# Side-chain changes in a minibinder against a Streptomyces ANTAR domain-containing protein

The target was an ANTAR domain-containing protein from Streptomyces.

Target sequence: MGDAGSPHAELEQLRRAMETRSVIDQAHGVLMAAYRCTPPTAWELLVTVSQHTNVKLHKVASALVMSTQGEPLPEPLSSALRNALRSAALPPPKAAPRRDASPRDGAP

Starting binder sequence: STRSERNFDIANFIVRNFEDLRHSPAFLRWARSKGRMVRAAARDDGDRRTLRRAEEALRLLARA

Structure prediction before any mutation:
Amino acid sequence: MGDAGSPHAELEQLRRAMETRSVIDQAHGVLMAAYRCTPPTAWELLVTVSQHTNVKLHKVASALVMSTQGEPLPEPLSSALRNALRSAALPPPKAAPRRDASPRDGAP
Amino acid sequence: STRSERNFDIANFIVRNFEDLRHSPAFLRWARSKGRMVRAAARDDGDRRTLRRAEEALRLLARA
């Protein structure tokens, strides 16, 4: 009747561990696609951002994945990523496209 | 940033992320190599804070 350690608790722990690894793999893929870099380079970008900000790797990964969903990458992660990309001689993150009603650039 | 700060950050990263990454062979290979390197450098520099953190990291990695 009062069983300790339910199978549902074990399944929840396994599900959570799989989700943590999944989000890191997603962020790894995002970096490879966005910056056309190799898997080792994308790994080093993730690790570098985590090291410099002292933010756990899965949290960096989650923020990066969310940045593809319309949420800007928050500070200090955004600055750390720019710095890591510069050190790797990769282009900086693209700015979001601007909506412009005029076909001209119109620069003053 | 100093060599001491960079080496502390490496050791600290390993400790802080160990539970999330302990089943990743790639992480374990990388972390064991970096942890040993940081420990050796911290000993050479007399950097006791970094040495303690690197030894903590290597103890975790030995149990993985």

All structures and effects on binding described here came from a predictive model, not from measurements at the bench.

## The binder's first helix and connecting loop

The first step combined D9->Y + N12->H + H23->D, two changes in the binder's first helix and one in the loop after it. The starting design had no reliable placement on the target, so the original residues had no assignable partners. The combination was predicted to be damaging. The variant could not be placed with confidence either, which left the result unexplained, and the starting design remained the current lead.

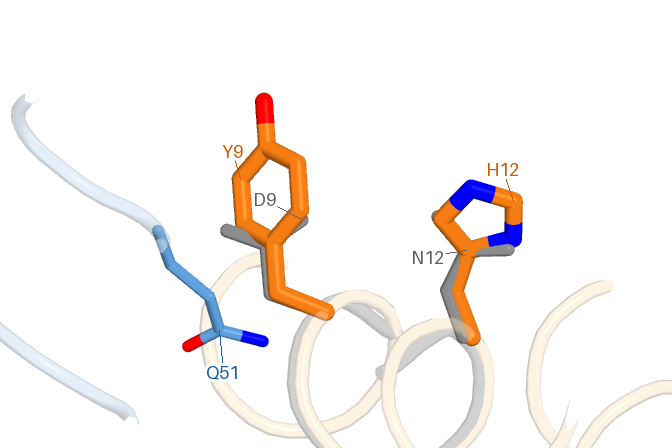
D9->Y and N12->H near target Q51, with the earlier binder laid onto the variant's pose; old side chains are gray, new ones orange and target residues blue. Only one of the repeated predictions is pictured each time, with dashes for its possible hydrogen bonds; some don't hold up in repeat predictions, and the text doesn't count them.

The next change, N17->L, replaced a polar amide in the first helix, likewise without known partners, with a hydrophobic side chain of similar size. The model judged it damaging. No dependable pose emerged, so although leucine cannot form side-chain hydrogen bonds, the cost could not be traced to a particular contact.

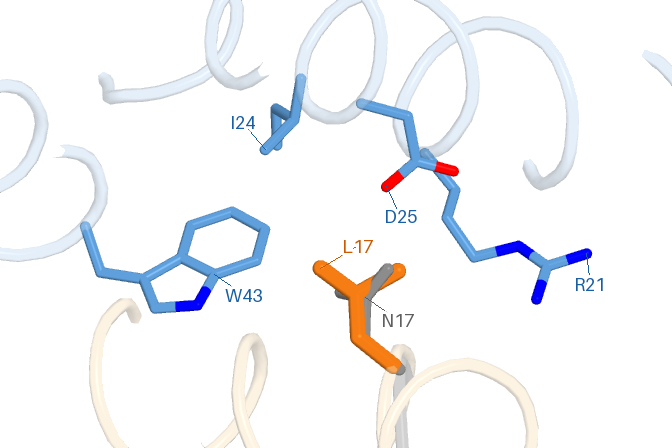
N17->L with target R21, I24, D25 and W43, the earlier binder superimposed on the variant's pose.

In the binder's loop, S24->D put a negative charge in place of a serine whose contacts were also undefined. This was predicted to be advantageous, and the variant became the current lead. The binder now took up a definite position, with D24 just reaching target R21. Attraction between carboxylate and arginine may have helped to orient the loop, although the contact was light.

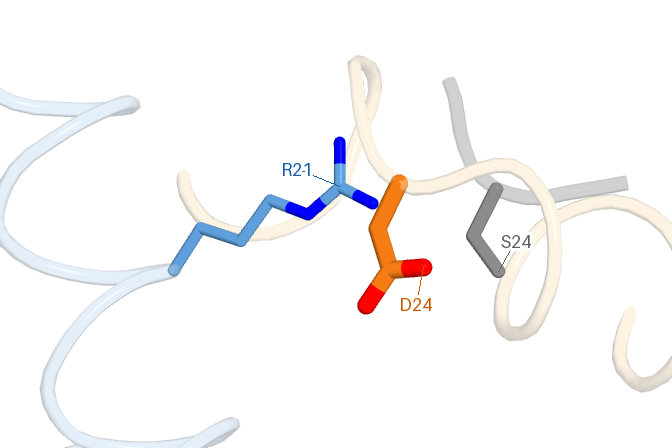
S24->D beside target R21.

The neighbouring binder residue, which grazed target A17 and R21, was then changed by H23->K. The predicted effect was severely damaging, and the binder lost its defined position. A positive charge near target R21 might have been unfavorable in this setting, but the histidine's faint contacts did not account for so large a loss.

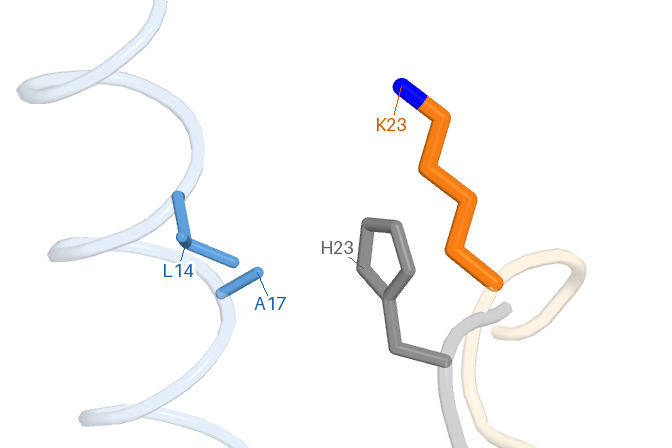
H23->K with target L14 and A17.

F13->V shortened a first-helix residue that lay against target V47, S50, Q51 and L57. This step was predicted to be highly damaging, and no trustworthy pose remained. The phenyl ring had spanned a patch with hydrophobic residues at either end, which valine was probably too short to cover. Valine's branching close to the backbone also suits a helix less well.

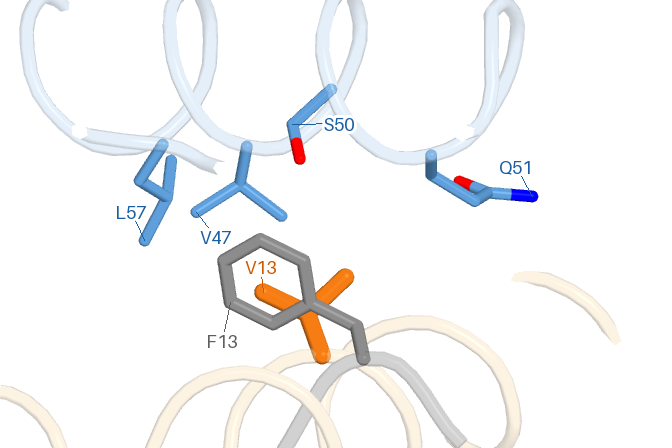
F13->V among target V47, S50, Q51 and L57.

Just beyond the loop, P25->E replaced a proline that opened the binder's second helix and brushed target R21. The change was predicted to be tolerated, with essentially no gain or loss, and the current lead was kept. The glutamate found no lasting partner. An acidic residue near that arginine was apparently not enough in itself, perhaps because this one pointed toward solvent.

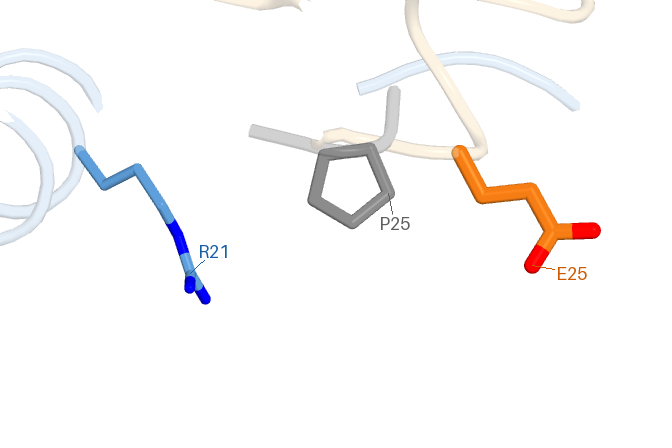
P25->E near target R21.

## The first helix opposite target K56 and Q51

Binder D20 formed a salt bridge with target K56, and D20->S exchanged it for a small, neutral side chain. According to the model, this was strongly damaging. The variant had no settled placement, which suggested that the charge pair helped to hold this end of the helix on the target.

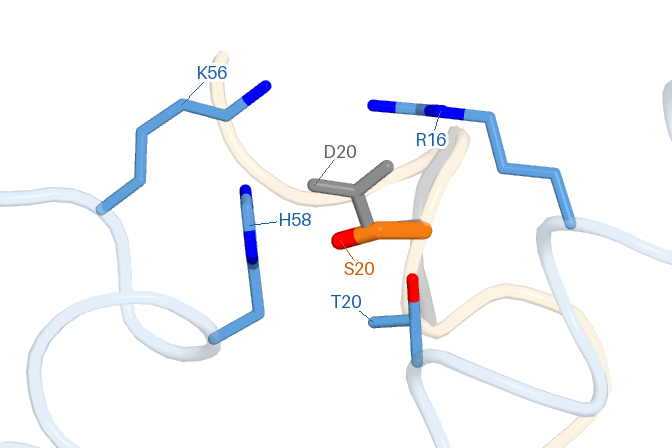
D20->S with target R16, T20, K56 and H58, the variant laid onto the earlier design's pose.

D20->Y put a large aromatic residue in place of the same salt-bridging aspartate. It was predicted to be damaging, though less so than serine, and the pose was again uncertain. Since neither a small nor a large hydroxyl-bearing residue could stand in for aspartate, the negative charge was probably what mattered.

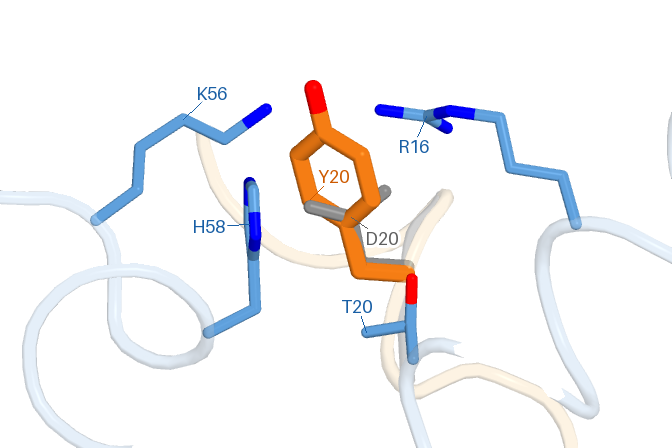
D20->Y overlaid on the earlier design's pose, with target R16, T20, K56 and H58.

Nearer the start of the helix, I10->R replaced a hydrophobic binder residue that only skimmed target Q51. The prediction was strongly advantageous, and this variant, carrying both R10 and D24, took over as the current lead. Arginine touched target Q51 just as lightly, but elsewhere binder N12 gained a hydrogen bond to target N54. The contacts at position 10 thus did not explain the gain. The effect may have been indirect, with a polar, helix-favoring residue at the rim letting the helix settle more favorably.

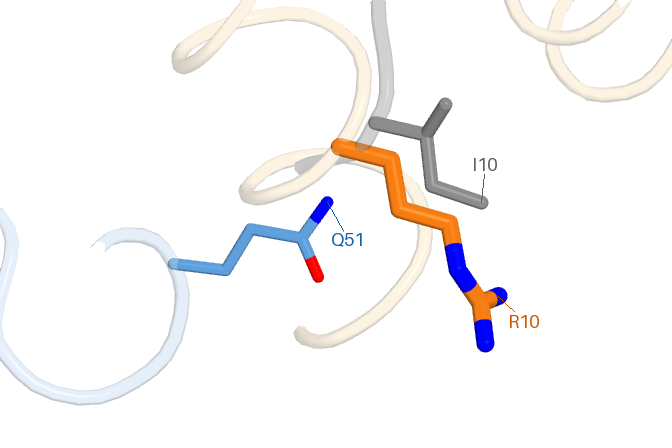
I10->R next to target Q51.

## The second helix and the surface around target W43

The following step combined D9->G + H23->R + W30->Y. In the current lead, binder D9 lightly touched target Q51, and binder H23 now rested on target L14. W30, in the binder's second helix, lay against target W43 and V47 and hydrogen-bonded to target E44. Together the changes were predicted to be very damaging, and the binder could no longer be placed reliably. Glycine may have loosened the first helix, or arginine may have disturbed the loop, but the step could not separate the contributions.

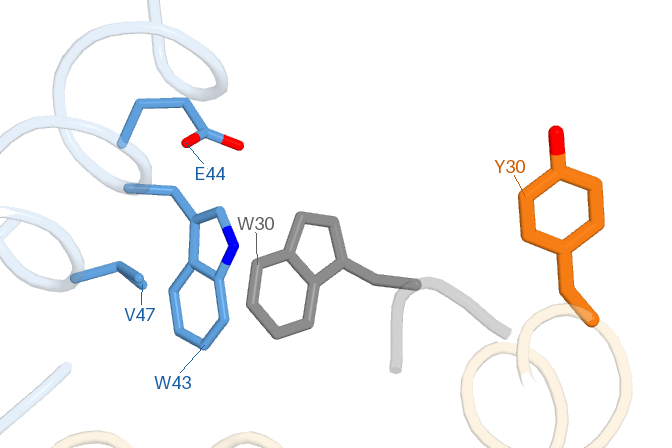
W30->Y with target W43, E44 and V47, the variant superimposed on the earlier design's pose.

H23->K + W30->Y + R39->L altered two of the same binder residues, with the same prior contacts, along with a second-helix arginine that had no consistent partner. This set was predicted to be advantageous, and all three changes passed into the current lead. Y30 still lay against target W43 and V47, but its hydrogen bond went to target Q51 instead of E44. Binder L21 came to rest on target L57, and binder A26 on target W43, while neither K23 nor L39 held a steady contact. The smaller ring may have let the helices sit closer to the target. Because H23->K alone had been severely damaging in an earlier design, its presence here was no evidence that it helped.

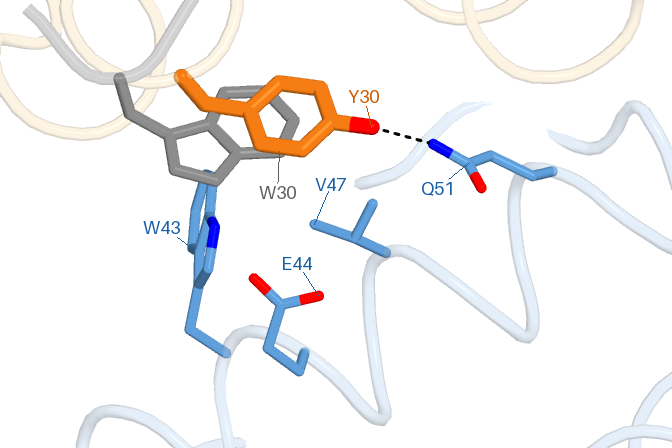
W30->Y among target W43, E44, V47 and Q51.

Y30->W then reversed just one of those changes, removing the tyrosine that engaged target W43, V47 and Q51. The reversal was damaging in the prediction. Tryptophan kept the ring contacts and recovered its hydrogen bond to target E44, but binder L21 and A26 lost their packing. This isolated a benefit of tyrosine in this background, and suggested that it arose partly from a better fit of the surrounding residues.

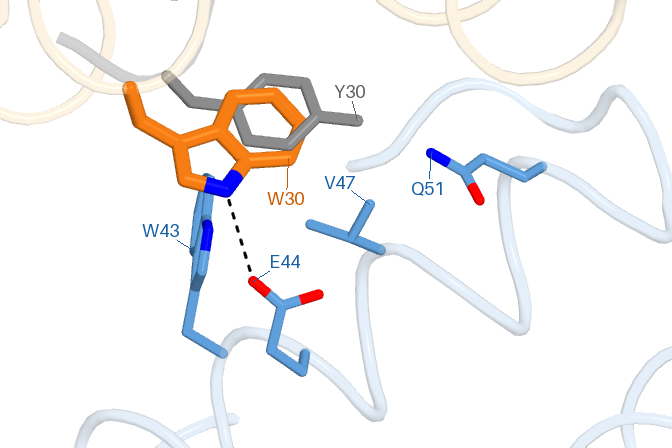
Y30->W with target W43, E44, V47 and Q51.

In R10->L + R22->H + Y30->Q, the same tyrosine was replaced together with two binder arginines, R10 grazing target Q51 and R22 grazing target Q13. The model found the combination severely damaging and gave no credible pose. Glutamine can form hydrogen bonds but has no aromatic face to lay on target W43, and leucine made position 10 hydrophobic again. Either could have contributed, as could the change in the loop.

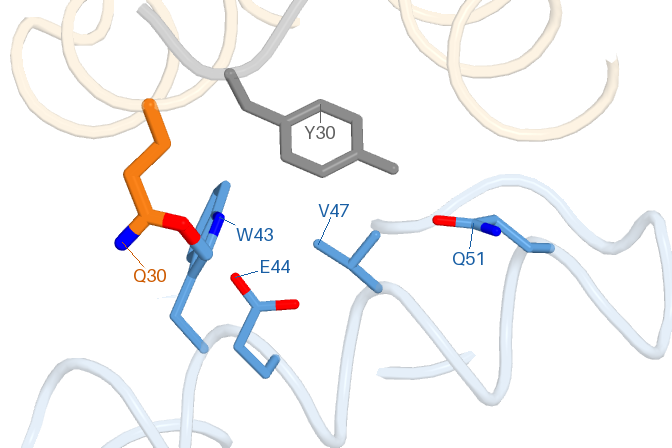
Y30->Q beside target W43, E44, V47 and Q51.

D9->T + F13->I + Y30->S changed three binder residues that converged on target Q51. D9 now leaned on it, F13 covered it along with target V47, S50 and L57, and Y30 hydrogen-bonded to it. This step was predicted to be highly damaging, and the binder's placement became uncertain. The loss of both aromatic rings probably removed much of the buried surface, although no single change could be blamed.

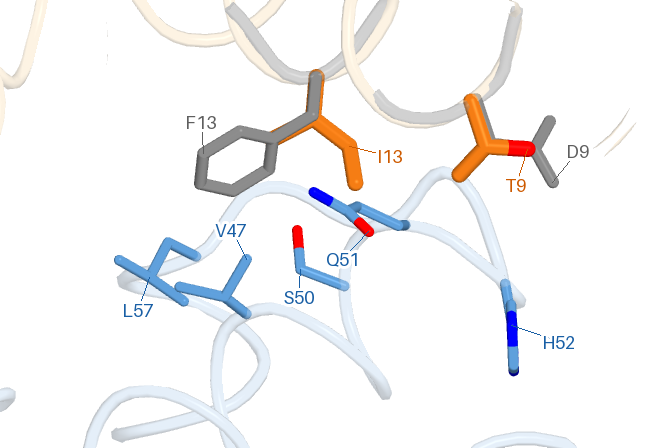
F13->I and D9->T with target V47, S50, Q51, H52 and L57, the variant laid onto the earlier design's pose.

Y30->S was next made alone, substituting a short hydroxyl-bearing side chain for the one that met target W43, V47 and Q51. By itself it was predicted to be strongly damaging. Serine scarcely reached target W43, the packing of binder L21 and A26 disappeared, and binder D20 traded its salt bridge with target K56 for contact with target I24. A new salt bridge between binder K34 and target E44 did not compensate. The ring therefore seemed to support the geometry of the wider interface in a way that a hydroxyl alone could not.

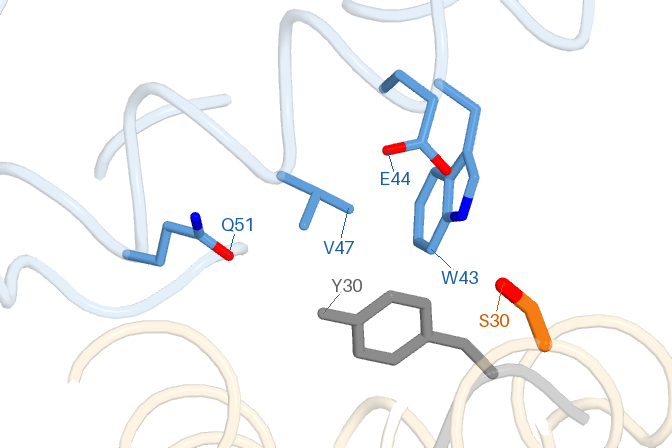
Y30->S opposite target W43, E44, V47 and Q51.

## The polar contacts at target N54 and L57

Binder N17 hydrogen-bonded to the backbone of target L57, and N17->D added a negative charge with almost no change in shape. The predicted outcome was very damaging. Yet the backbone bond persisted, and binder R16 gained a hydrogen bond to target S50, so lost contacts offered no explanation. One possibility was the cost of partly burying a carboxylate, only a helical turn from the binder's acidic D20.

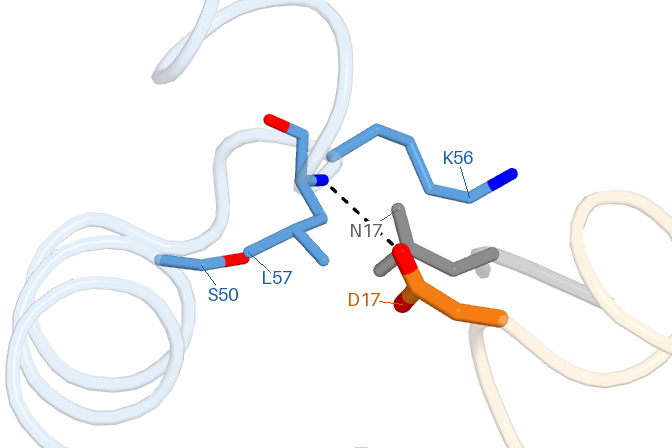
N17->D with target S50, K56 and L57.

N17->E replaced the same backbone-bonding asparagine with a longer acidic side chain. It too was predicted to be severely damaging. Glutamate kept the hydrogen bond and pressed against target L57, and binder Y30 gained contact with target E44. However, binder L21 left target L57, binder N12 lost its bond to target N54, and binder R16 lost its bond to that residue's backbone. The extra length may have displaced these neighbours. Taken with the leucine and aspartate variants, this pointed to a preference for a compact, neutral, polar residue.

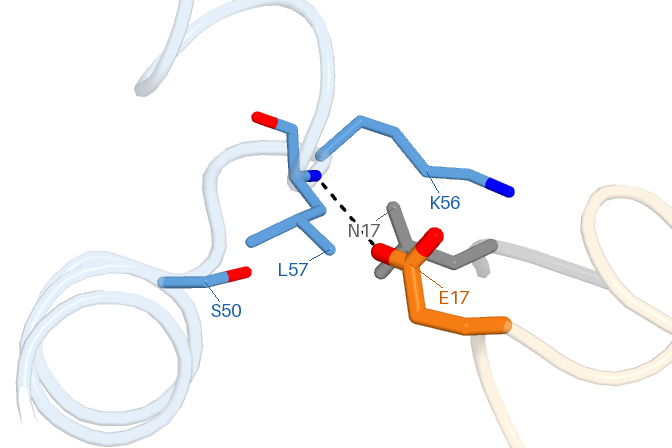
N17->E near target S50, K56 and L57.

N12->D converted the binder amide that hydrogen-bonded to target N54 into a carboxylate. The model rated this highly damaging. D12 had no stable partner and the binder shifted, so that its R16 lost the hydrogen bonds to target N54 and its F13 slipped off target S50. In the new pose, binder D9 formed a backbone hydrogen bond with target Q51, and binder R10 paired with target E44 and lay against target V47, without making up the loss. Unlike asparagine, a charged aspartate side chain cannot donate a hydrogen bond, which may be what held the helix in register.

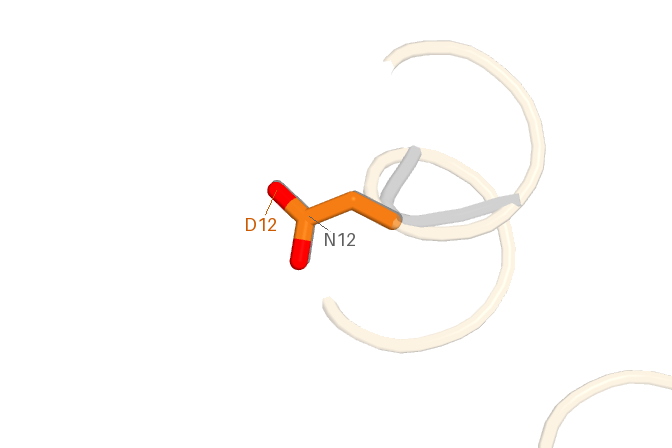
N12->D with the earlier binder laid onto the variant's pose, where no target residue lay close enough to be drawn.

## The interface as a whole

The best design of the series carried I10->R + H23->K + S24->D + W30->Y + R39->L. It was predicted to bind far better than the starting design, and its interface was modelled with confidence.

Final binder sequence: STRSERNFDRANFIVRNFEDLRKDPAFLRYARSKGRMVLAAARDDGDRRTLRRAEEALRLLARA

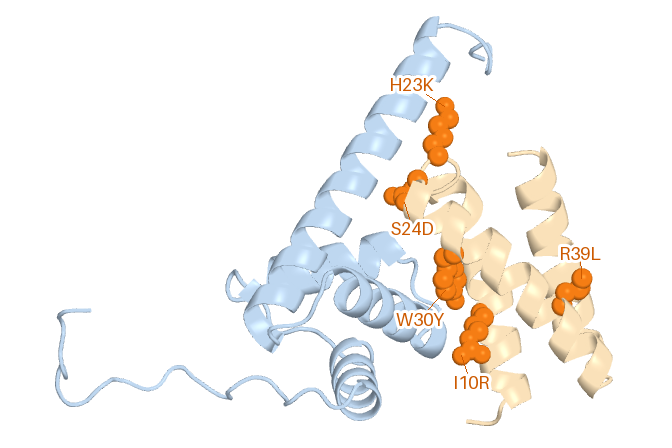
The whole final complex, with the target in pale blue, the binder in pale orange and the side chains that differ from the start as orange spheres.

The predictions favored a binder with an aromatic centre: F13 over target V47, S50, Q51 and L57, and a ring at position 30 against target W43 and V47. Tyrosine, which also hydrogen-bonded to target Q51, was preferred there to tryptophan. Around this centre, binder A26 and F27 rested on target W43, binder L21 on target L57 and binder D9 on target Q51, although none of these was varied alone.

At the edges, the predictions favored closely matched polar groups. Neutral amides at binder positions 12 and 17 suited target N54 and the backbone of target L57, with binder R16 also bonding to target N54. Aspartates suited binder position 20, opposite target K56 and H58, and position 24, which in the final design formed a salt bridge with target R21. Arginine was much preferred to isoleucine at binder position 10, despite little direct contact. The changes to avoid, by these predictions, were shrinking the binder's aromatic residues at 13 or 30, removing the charge at 20, making 17 hydrophobic, and placing an acid at 12 or 17.